Mutating an antibody Fv against an ArnR1-like winged helix-turn-helix protein

The starting design was an antibody Fv positioned across two helical patches and the N-terminus of its target, an ArnR1-like winged helix-turn-helix domain-containing protein. Every structure and binding effect described here was computed, and none was measured.

Target sequence: MLTELDKAVLFTIYKRANKSKKAHFSIEFICKGFPTNQHGFIKRSVEKLRKIGLLYIKPHPSGRSYGLTDEGWELARKLEEKCKTKL

Starting Fv: VH: EVQLVESGAEVKKPGSSVKVSCMASGGTFSDYRYSWVRQAPGQGLEWMGGIVPILGTANYAQKFQGRVTITADASTSTVYMELSSLRSEDTAVYYCARSLDGDGRGGNQHGMAVWGQGTTVTVSS VL: QSALTQPASLSGSPGQSITISCSGSSSDVGKLDYVSWYQQHPGKAPKLIIYDVSKRPSGVSDRLSGSKSGTTASLTISGLQAEDEADYYCSSKAKSFIIVFGGGTKLTVL

The two are predicted to dock like this:
Amino acid sequence: MLTELDKAVLFTIYKRANKSKKAHFSIEFICKGFPTNQHGFIKRSVEKLRKIGLLYIKPHPSGRSYGLTDEGWELARKLEEKCKTKL
Amino acid sequence: EVQLVESGAEVKKPGSSVKVSCMASGGTFSDYRYSWVRQAPGQGLEWMGGIVPILGTANYAQKFQGRVTITADASTSTVYMELSSLRSEDTAVYYCARSLDGDGRGGNQHGMAVWGQGTTVTVSS
Amino acid sequence: QSALTQPASLSGSPGQSITISCSGSSSDVGKLDYVSWYQQHPGKAPKLIIYDVSKRPSGVSDRLSGSKSGTTASLTISGLQAEDEADYYCSSKAKSFIIVFGGGTKLTVL
Repeated sequence: MLTELDKAVLFTIYKRANKSKKAHFSIEFICKGFPTNQHGFIKRSVEKLRKIGLLYIKPHPSGRSYGLTDEGWELARKLEEKCKTKL
Repeated sequence: EVQLVESGAEVKKPGSSVKVSCMASGGTFSDYRYSWVRQAPGQGLEWMGGIVPILGTANYAQKFQGRVTITADASTSTVYMELSSLRSEDTAVYYCARSLDGDGRGGNQHGMAVWGQGTTVTVSS
Repeated sequence: QSALTQPASLSGSPGQSITISCSGSSSDVGKLDYVSWYQQHPGKAPKLIIYDVSKRPSGVSDRLSGSKSGTTASLTISGLQAEDEADYYCSSKAKSFIIVFGGGTKLTVL
């Protein structure tokens, strides 16, 4: 099962994308709004979400960016319906 | 180095159920997609459904919805497929398959890189 | 009828190139998202030879290449060899978490 941190990270990306399927964000932007002492866990969570196919990497000369896959959008929307108060 | 080992051949009567197991070894378990694919004699490959164990929810091809159940047990690194209300046309080899390791770009969950040896299920009266 | 259409059979001579097509017939599979190709020799499990349209897994010959254009994906085998005689299947994502296979192509090397 996804941890609560995994869900929070997925929801953060989902919310910041604001229905734009082309939106993508750096790891620094994804970490924004989380306590600094959690950023290591967030980076591991982002990699987990990418590995299981909920996020994709968009290559840039300046580094990695992350966007939601179709599967990521569908799961985030379903989790939002069920668990609106978790964030 | 990753291996998928399936349970042995089964002979079943029409109307019964079969449960095939697929044990993964040589890597992590919960964060890959596991698929079940069957092949009737002389026929092509047919995707039945799949599961990503860490997500906890299986997804099924429409043809099998209501008859197939796919589950995972992380403690034994095993995926199961149960097919109910068996008919003669369910006679087939049943393969389990695991997705690729990611290459950092996403989407690799759809390629089935590691395959079990196949389980023959024969449905006869 | 499969949502992905492949020719039932193709043949070629040693040393030639051959291309196997895989066409999507609906709006879901016509996008050809995450196309994979599998080779299957008689009595054996399928083997992944192409993923993500054009990428080769480690250990797969560079004689095999994949591409897509419009609603059609293609597998090209150059320098055809006897060992290439097999059944070939394409697959694509149909929708989130759902995969579909093509009907398969029997390749004969004459």

Antibody residues carry H: or L: for the heavy or light chain and are numbered sequentially along each chain, not by an antibody scheme. Residues without a prefix belong to the target.

In CDR-H2, H:Val52, H:Ile54 and H:Leu55 covered a hydrophobic patch formed by Met1, Leu2, Ile52 and Leu54. H:Asp31 and H:Tyr32 of CDR-H1 held Lys51, while in CDR-H3, H:Gln109 hydrogen-bonded to the Lys51 backbone and H:His110 to Glu71. L:Lys93, L:Ser96 and L:Phe97 of CDR-L3 met the acidic helix bearing Asp70, Glu71 and Glu74, with L:Asp33 close to the like charge of Asp70. This design served as the first lead.

The first candidate, H:L55Y + H:D103W + L:K93N + L:F97R, was predicted to bind more weakly. It gave no reliable pose, so only the old contacts could be examined. H:Leu55 had rested on Leu2, Ile52 and Leu54, and H:Asp103 had grazed Arg50. L:Lys93 had formed salt bridges with Asp70 and Glu71, which a neutral asparagine cannot do, and L:Phe97 had lain against Glu71.

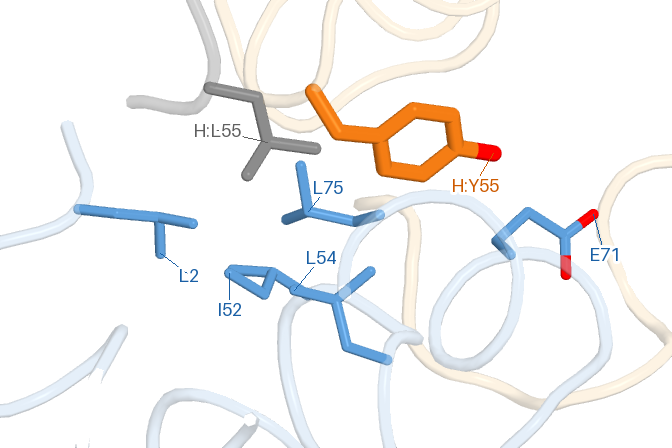
H:L55Y near Leu2, Ile52 and Leu54, with the old side chain in gray, the new one in orange and target residues in blue. Throughout, dashed lines are the polar contacts of just the one model drawn; the description keeps to bonds found in a majority of the models.

With H:V52T + H:I54L + L:K93A + L:S96Y, predicted binding was reduced, and the model could not place the antibody with confidence. Threonine put a hydroxyl where H:Val52 had touched Ile52, and leucine reshaped the side chain lying on Met1, Lys48 and Ile52. The light chain gave up its lysine charge and the small serine that bonded to Glu74. Any of these might have contributed.

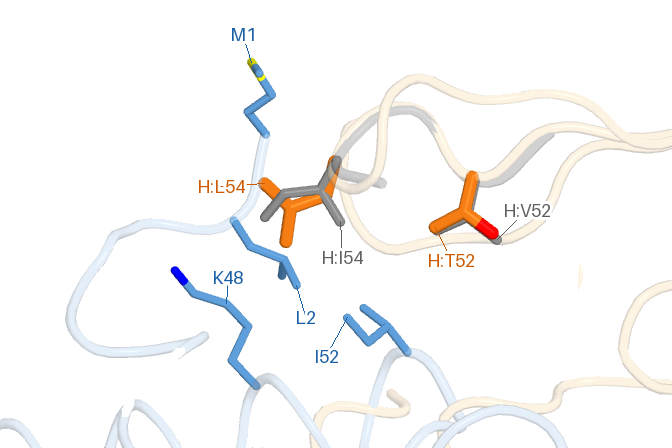
H:I54L and H:V52T, overlaid on the earlier pose, near Met1, Leu2, Lys48 and Ile52.

H:I54Y + H:G104P + H:G106N + L:S96N was predicted to bind more weakly than the lead. The two CDR-H3 glycines had only brushed the target, around Arg50 and the strand from Leu55 to Ile57. Glycine permits backbone shapes that other residues, especially proline, resist, so a changed loop was one possibility. Without a dependable pose, the mutations could not be judged separately.

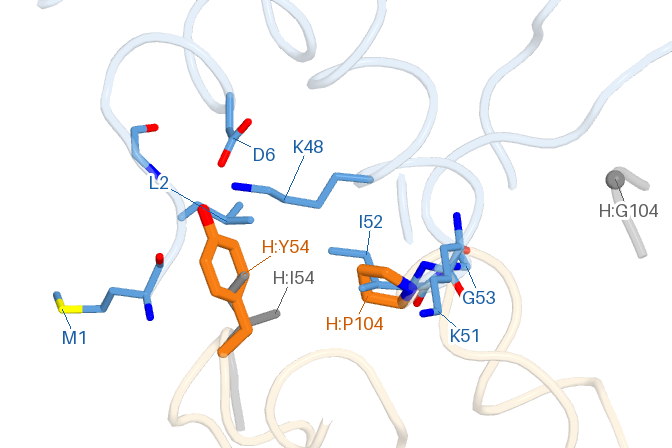
H:I54Y and H:G104P, overlaid on the earlier pose, with Met1, Asp6, Lys48, Lys51 and Ile52.

The combination H:R105V + H:G106Y + H:Q109I + L:S96N lowered predicted binding. Isoleucine lacks the amide that H:Gln109 could offer the Lys51 backbone, and positions H:105 and H:106 had made only glancing contact near Arg50 and Tyr56. No clear pose emerged to show whether the new hydrophobic side chains found partners.

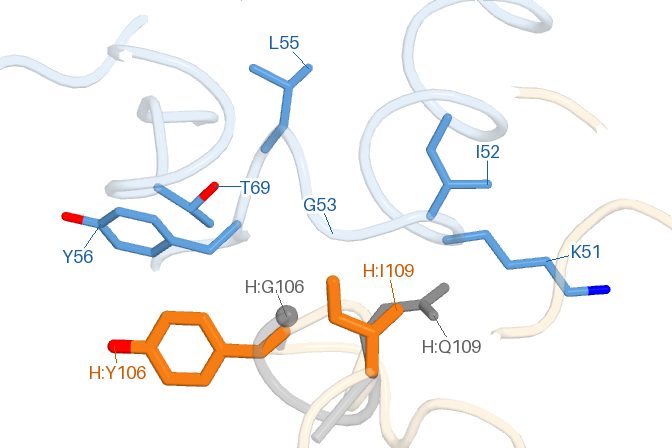
H:Q109I and H:G106Y beside Lys51, Ile52, Gly53 and Tyr56.

H:I54Y alone was predicted to bind far more tightly and became the current lead. The tyrosine kept the isoleucine's packing on Met1, Lys48 and Ile52 and extended it to Leu2. Backbone pairing with Met1 remained, although that with Leu2 dropped out, and new hydrogen bonds reached Asp6 and the Met1 backbone. Nearby, H:Asp31 gained a salt bridge to Lys48.

Tyrosine seemed to suit a hydrophobic patch with a polar rim, providing both a broad ring and a hydroxyl. The same mutation had appeared in a weaker candidate earlier, where its companions had evidently masked the benefit.

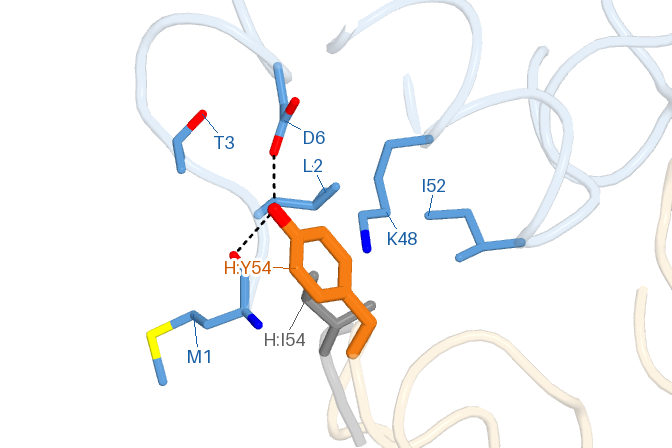
H:I54Y among Met1, Leu2, Asp6, Lys48 and Ile52.

Against this new lead, H:G106L + H:Q109I + L:K93S + L:S96V greatly reduced predicted binding and left the pose uncertain. Besides enlarging a glycine near Tyr56, it removed the side chains that had bonded to the Lys51 backbone, to Asp70 and Glu71, and to Glu74. Losing polar partners on both chains was a plausible cause.

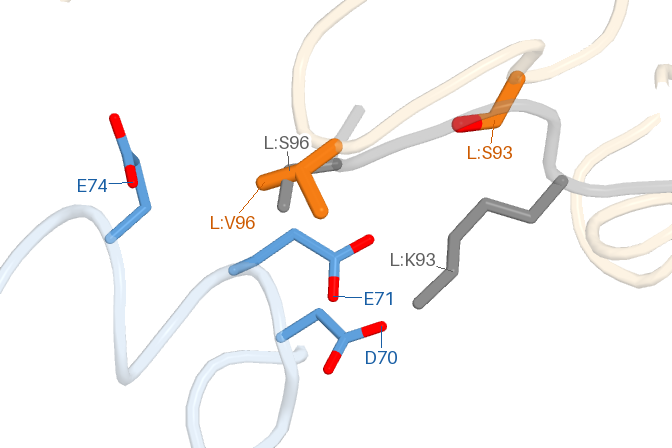
L:S96V and L:K93S facing Asp70, Glu71 and Glu74.

The candidate H:L55D + H:R105G + H:H110L + L:K93T was predicted to bind much more weakly, with no settled pose. Aspartate introduced a charge where H:Leu55 had sat among hydrophobic residues, which is usually costly. The set also removed the side chain of H:Arg105, by then resting on Pro59, the lightly engaged H:His110 near Glu71, and the charge of L:Lys93.

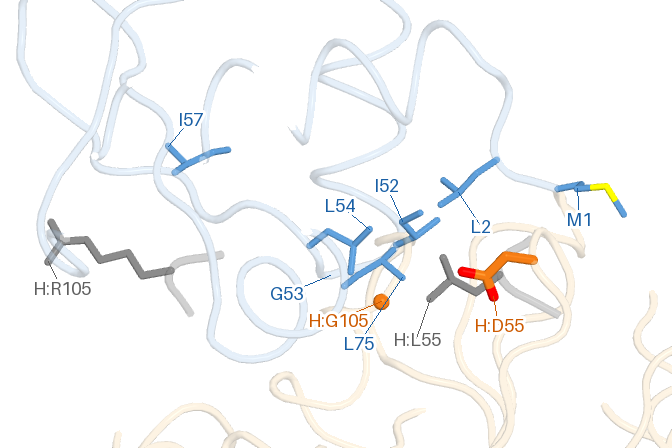
H:L55D and H:R105G, overlaid on the earlier pose, with Leu2, Ile52, Leu54 and Ile57.

Predicted binding fell sharply with H:Y54E + L:S96T + L:F97L. No trustworthy complex was obtained, but glutamate would have lacked the tyrosine's ring and brought a negative charge toward Asp6. The light-chain mutations also altered both residues lying on Glu71, so the loss could not be assigned to H:54 alone.

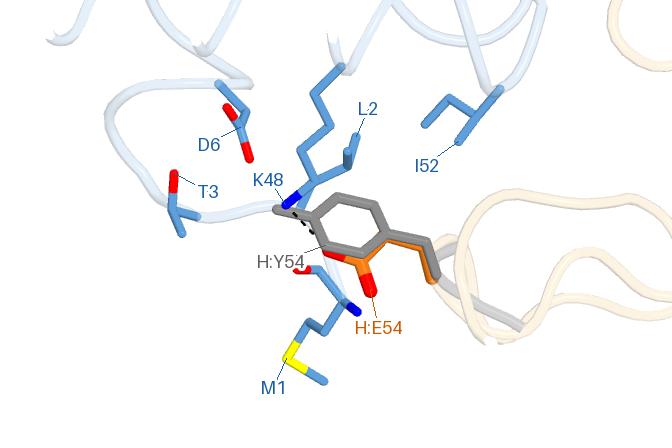
H:Y54E near Met1, Leu2, Asp6, Lys48 and Ile52.

H:Y54I + H:T57I + H:G106P + H:Q109Y was predicted to bind far more weakly and could not be placed reliably. Restoring isoleucine undid the earlier gain and removed the hydroxyl available to Asp6. H:Thr57 had made no lasting contact, while the other mutations stiffened CDR-H3 and replaced the glutamine at Lys51 with a bulky ring.

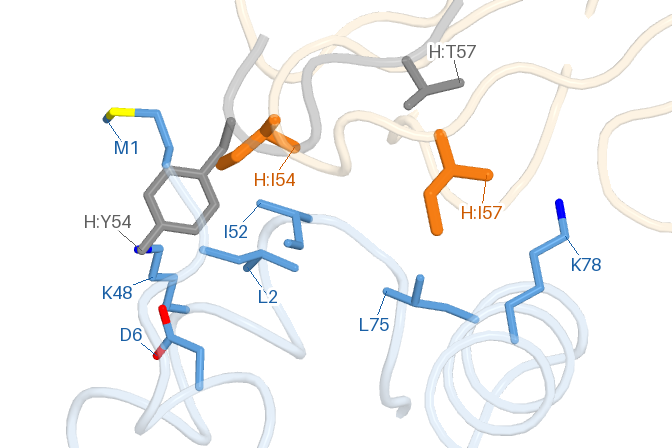
H:Y54I and H:T57I with Met1, Asp6, Ile52 and Leu75.

The single mutation H:G106E left predicted binding essentially unchanged, and the lead was kept. The glycine had just grazed Tyr56, and the glutamate found no consistent partner. This position therefore did not appear to require glycine.

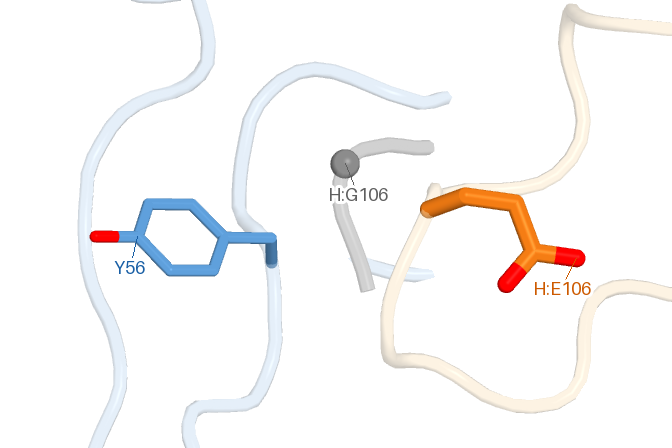
H:G106E and the target's Tyr56.

For H:V52N + H:D101F + H:D103S + L:S96E, predicted binding was strongly reduced and the pose was unresolved. Asparagine made the contact with Ile52 polar, and the two lost aspartates had lain loosely by Lys51 and Arg50. Glutamate at L:96 would have faced an already acidic helix, making repulsion a reasonable suspect.

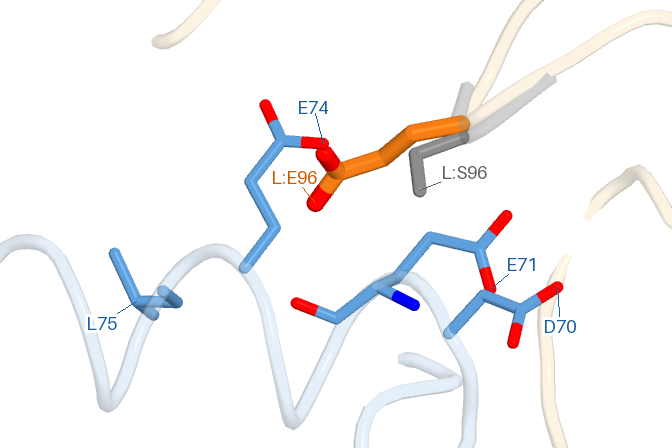
L:S96E, overlaid on the earlier pose, beside Asp70, Glu71 and Glu74.

H:Y54I + H:D103S + L:F97D was predicted to bind much more weakly. Along with losing the tyrosine and the aspartate near Arg50, it exchanged the ring lying on Glu71 for a carboxylate. Like charges may have clashed there, although no credible pose was available to check.

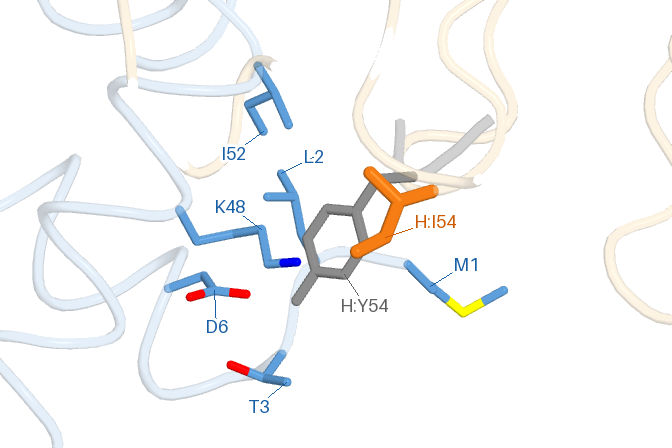
H:Y54I, overlaid on the earlier pose, near Met1, Leu2, Asp6 and Ile52.

With H:R105S + H:G106E + L:S96P, predicted binding improved, and all three mutations passed into the current lead. L:Pro96 gave up the serine's hydrogen bond to Glu74 but packed against Asp70, Glu71 and Glu74. H:Ser105 lost the arginine's contact with Pro59 and lightly met Tyr56 and Ile57, while H:Glu106 skimmed Tyr56 and Thr69. H:Gln109 gained packing on Gly53, and L:Lys93 on Asp70.

Proline may have steadied CDR-L3 while presenting a compact, uncharged surface to the helix. Since H:G106E alone had been neutral, the gain probably involved one or both of the other mutations.

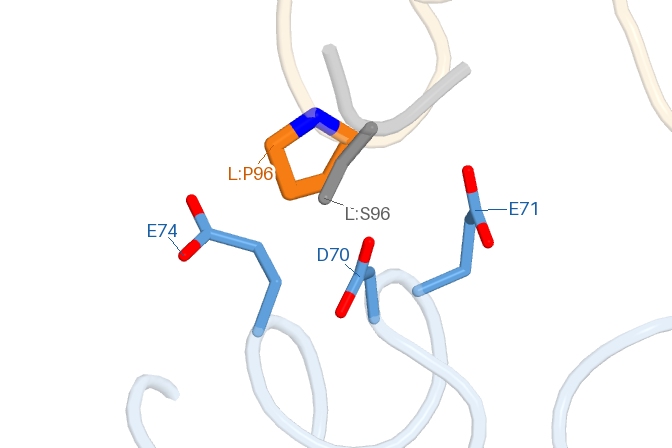
L:S96P against Asp70, Glu71 and Glu74.

The set H:Y54H + H:G104N + H:G107F was predicted to bind far more weakly. Histidine kept backbone pairing with Met1 and packing on Lys48 and Ile52, but lost its packing on Met1 and Leu2 and the hydrogen bond to Asp6. The salt bridge from H:Asp31 to Lys48 also disappeared. H:Asn104 preserved the backbone bond that the glycine had by then formed with Ile57, and H:Phe107 made no stable contact. The visible losses thus pointed to the shorter reach of histidine, though it was not tested alone.

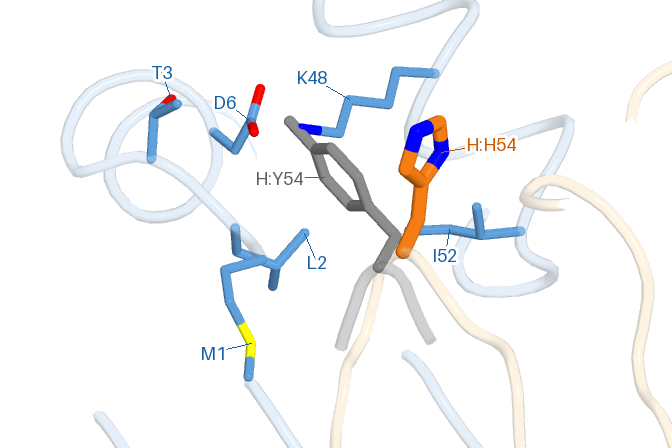
H:Y54H among Met1, Leu2, Asp6, Lys48 and Ile52.

A large drop in predicted binding followed H:Y54I + H:Q109K + L:P96S, which yielded no convincing pose. It reversed two mutations of the lead, one at the N-terminal patch and one at the acidic helix. Lysine also replaced the glutamine lying on Ile52 and Gly53, with an effect that could not be separated.

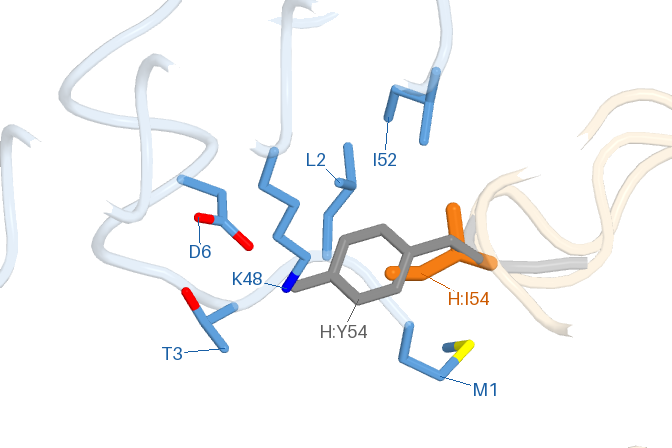
H:Y54I beside Met1, Leu2, Asp6, Lys48 and Ile52.

With H:Q109R alone, predicted binding was about the same, so the mutation was not adopted. Arginine still packed on Gly53 but lost the Ile52 contact and the bond to the Lys51 backbone, and H:Tyr54 no longer paired with the Leu2 backbone. The contacts did not explain why these losses cost so little.

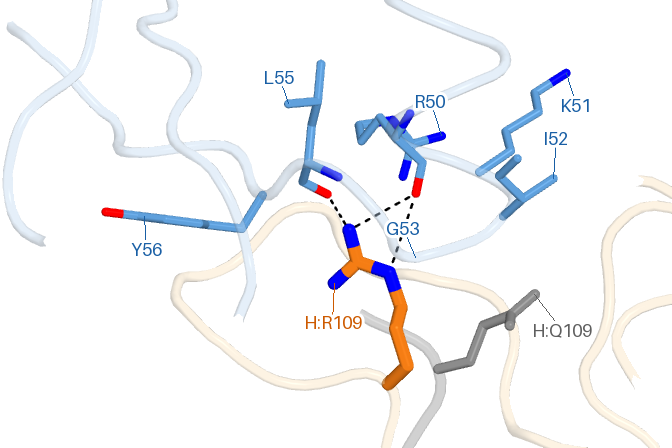
H:Q109R near Arg50, Lys51, Ile52 and Gly53.

H:R33W + H:G107S + H:Q109R + L:K31R was predicted to bind more tightly and became the current lead. None of the old residues at H:33, H:107 and L:31 had touched the target consistently. H:Trp33 now hydrogen-bonded to the Ile52 backbone and packed on Glu71, H:Ser107 packed on Tyr56, and L:Arg31 just reached Asp70. H:Arg109 bonded to the Lys51 backbone despite sitting near the like charge of Arg50.

Elsewhere, the H:Gly104 backbone bonded to Arg50, H:Ser105 settled on Ile57 and H:Tyr54 packed on Asp6, while H:Asp31 and H:Val52 lost some packing. Tryptophan, with a wide ring and a hydrogen-bond donor, looked well suited to linking the two helical patches, but its share of the gain was not isolated.

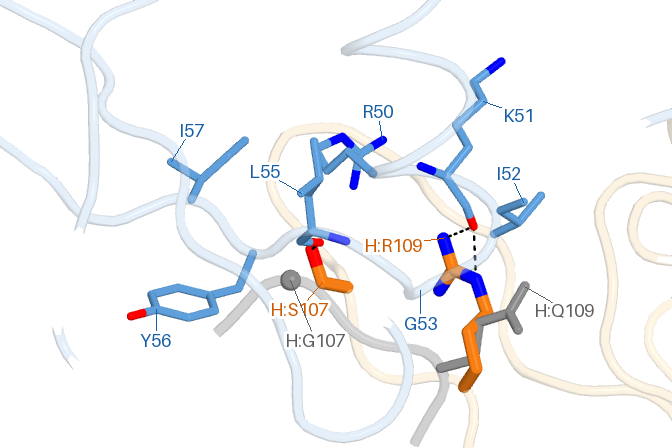
H:Q109R and H:G107S with Arg50, Lys51, Tyr56 and Ile57.

H:L55Y on its own greatly reduced predicted binding, and leucine was retained. The tyrosine kept contact with Ile52 and Leu54 and added a hydrogen bond to the Ile52 backbone, but no longer packed on Leu2. Although H:Asp31 and H:Tyr54 recovered some contacts, CDR-H3 lost its backbone bonds from H:Gly102 and H:Gly104 to Arg50, along with the packing of H:Ser105 on Ile57. The larger ring may have fitted poorly and shifted the antibody at the expense of that loop.

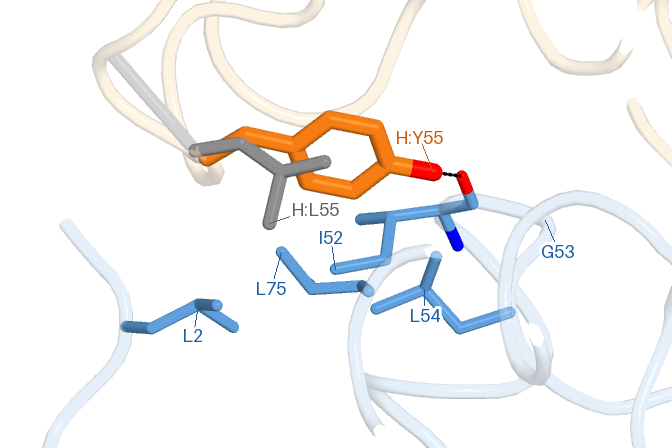
H:L55Y near Leu2, Ile52, Leu54 and Leu75.

The best design overall carried H:R33W + H:I54Y + H:R105S + H:G106E + H:G107S + H:Q109R + L:K31R + L:S96P. It had a confidently modelled interface and was predicted to bind far more tightly than the starting Fv.

Final Fv: VH: EVQLVESGAEVKKPGSSVKVSCMASGGTFSDYWYSWVRQAPGQGLEWMGGIVPYLGTANYAQKFQGRVTITADASTSTVYMELSSLRSEDTAVYYCARSLDGDGSESNRHGMAVWGQGTTVTVSS VL: QSALTQPASLSGSPGQSITISCSGSSSDVGRLDYVSWYQQHPGKAPKLIIYDVSKRPSGVSDRLSGSKSGTTASLTISGLQAEDEADYYCSSKAKPFIIVFGGGTKLTVL

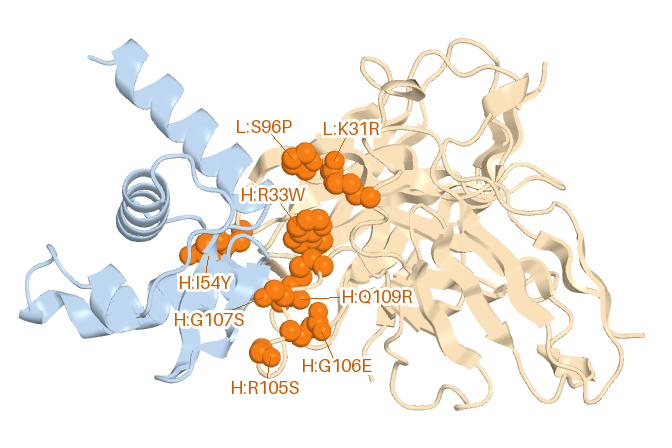
The final complex, with the target in pale blue, the antibody in pale orange and side chains differing from the start as orange spheres.

Taken together, the predictions most clearly favored tyrosine at H:54, covering Met1, Leu2, Lys48 and Ile52 while bonding to Asp6, with a compact hydrophobic leucine beside it at H:55. The best design also paired an acidic H:31 with Lys48 and used tryptophan at H:33 to span Ile52 and Glu71. Its CDR-H3 offered backbone hydrogen bonds to Arg50, small serines to Tyr56 and Ile57, and hydrogen-bonding side chains at H:109 and H:110 to the Lys51 backbone and Glu71. At the acidic helix, the favored arrangement was a positive L:Lys93, a compact L:Pro96 and an aromatic L:Phe97, although none was tested singly.

The predictions argued directly against tyrosine at H:55 and against returning to isoleucine at H:54. More tentatively, because the evidence came from combined mutations, they disfavored histidine or glutamate at H:54, polar or charged residues at H:52 and H:55, loss of the charge at L:93, and acidic side chains at L:96 or L:97.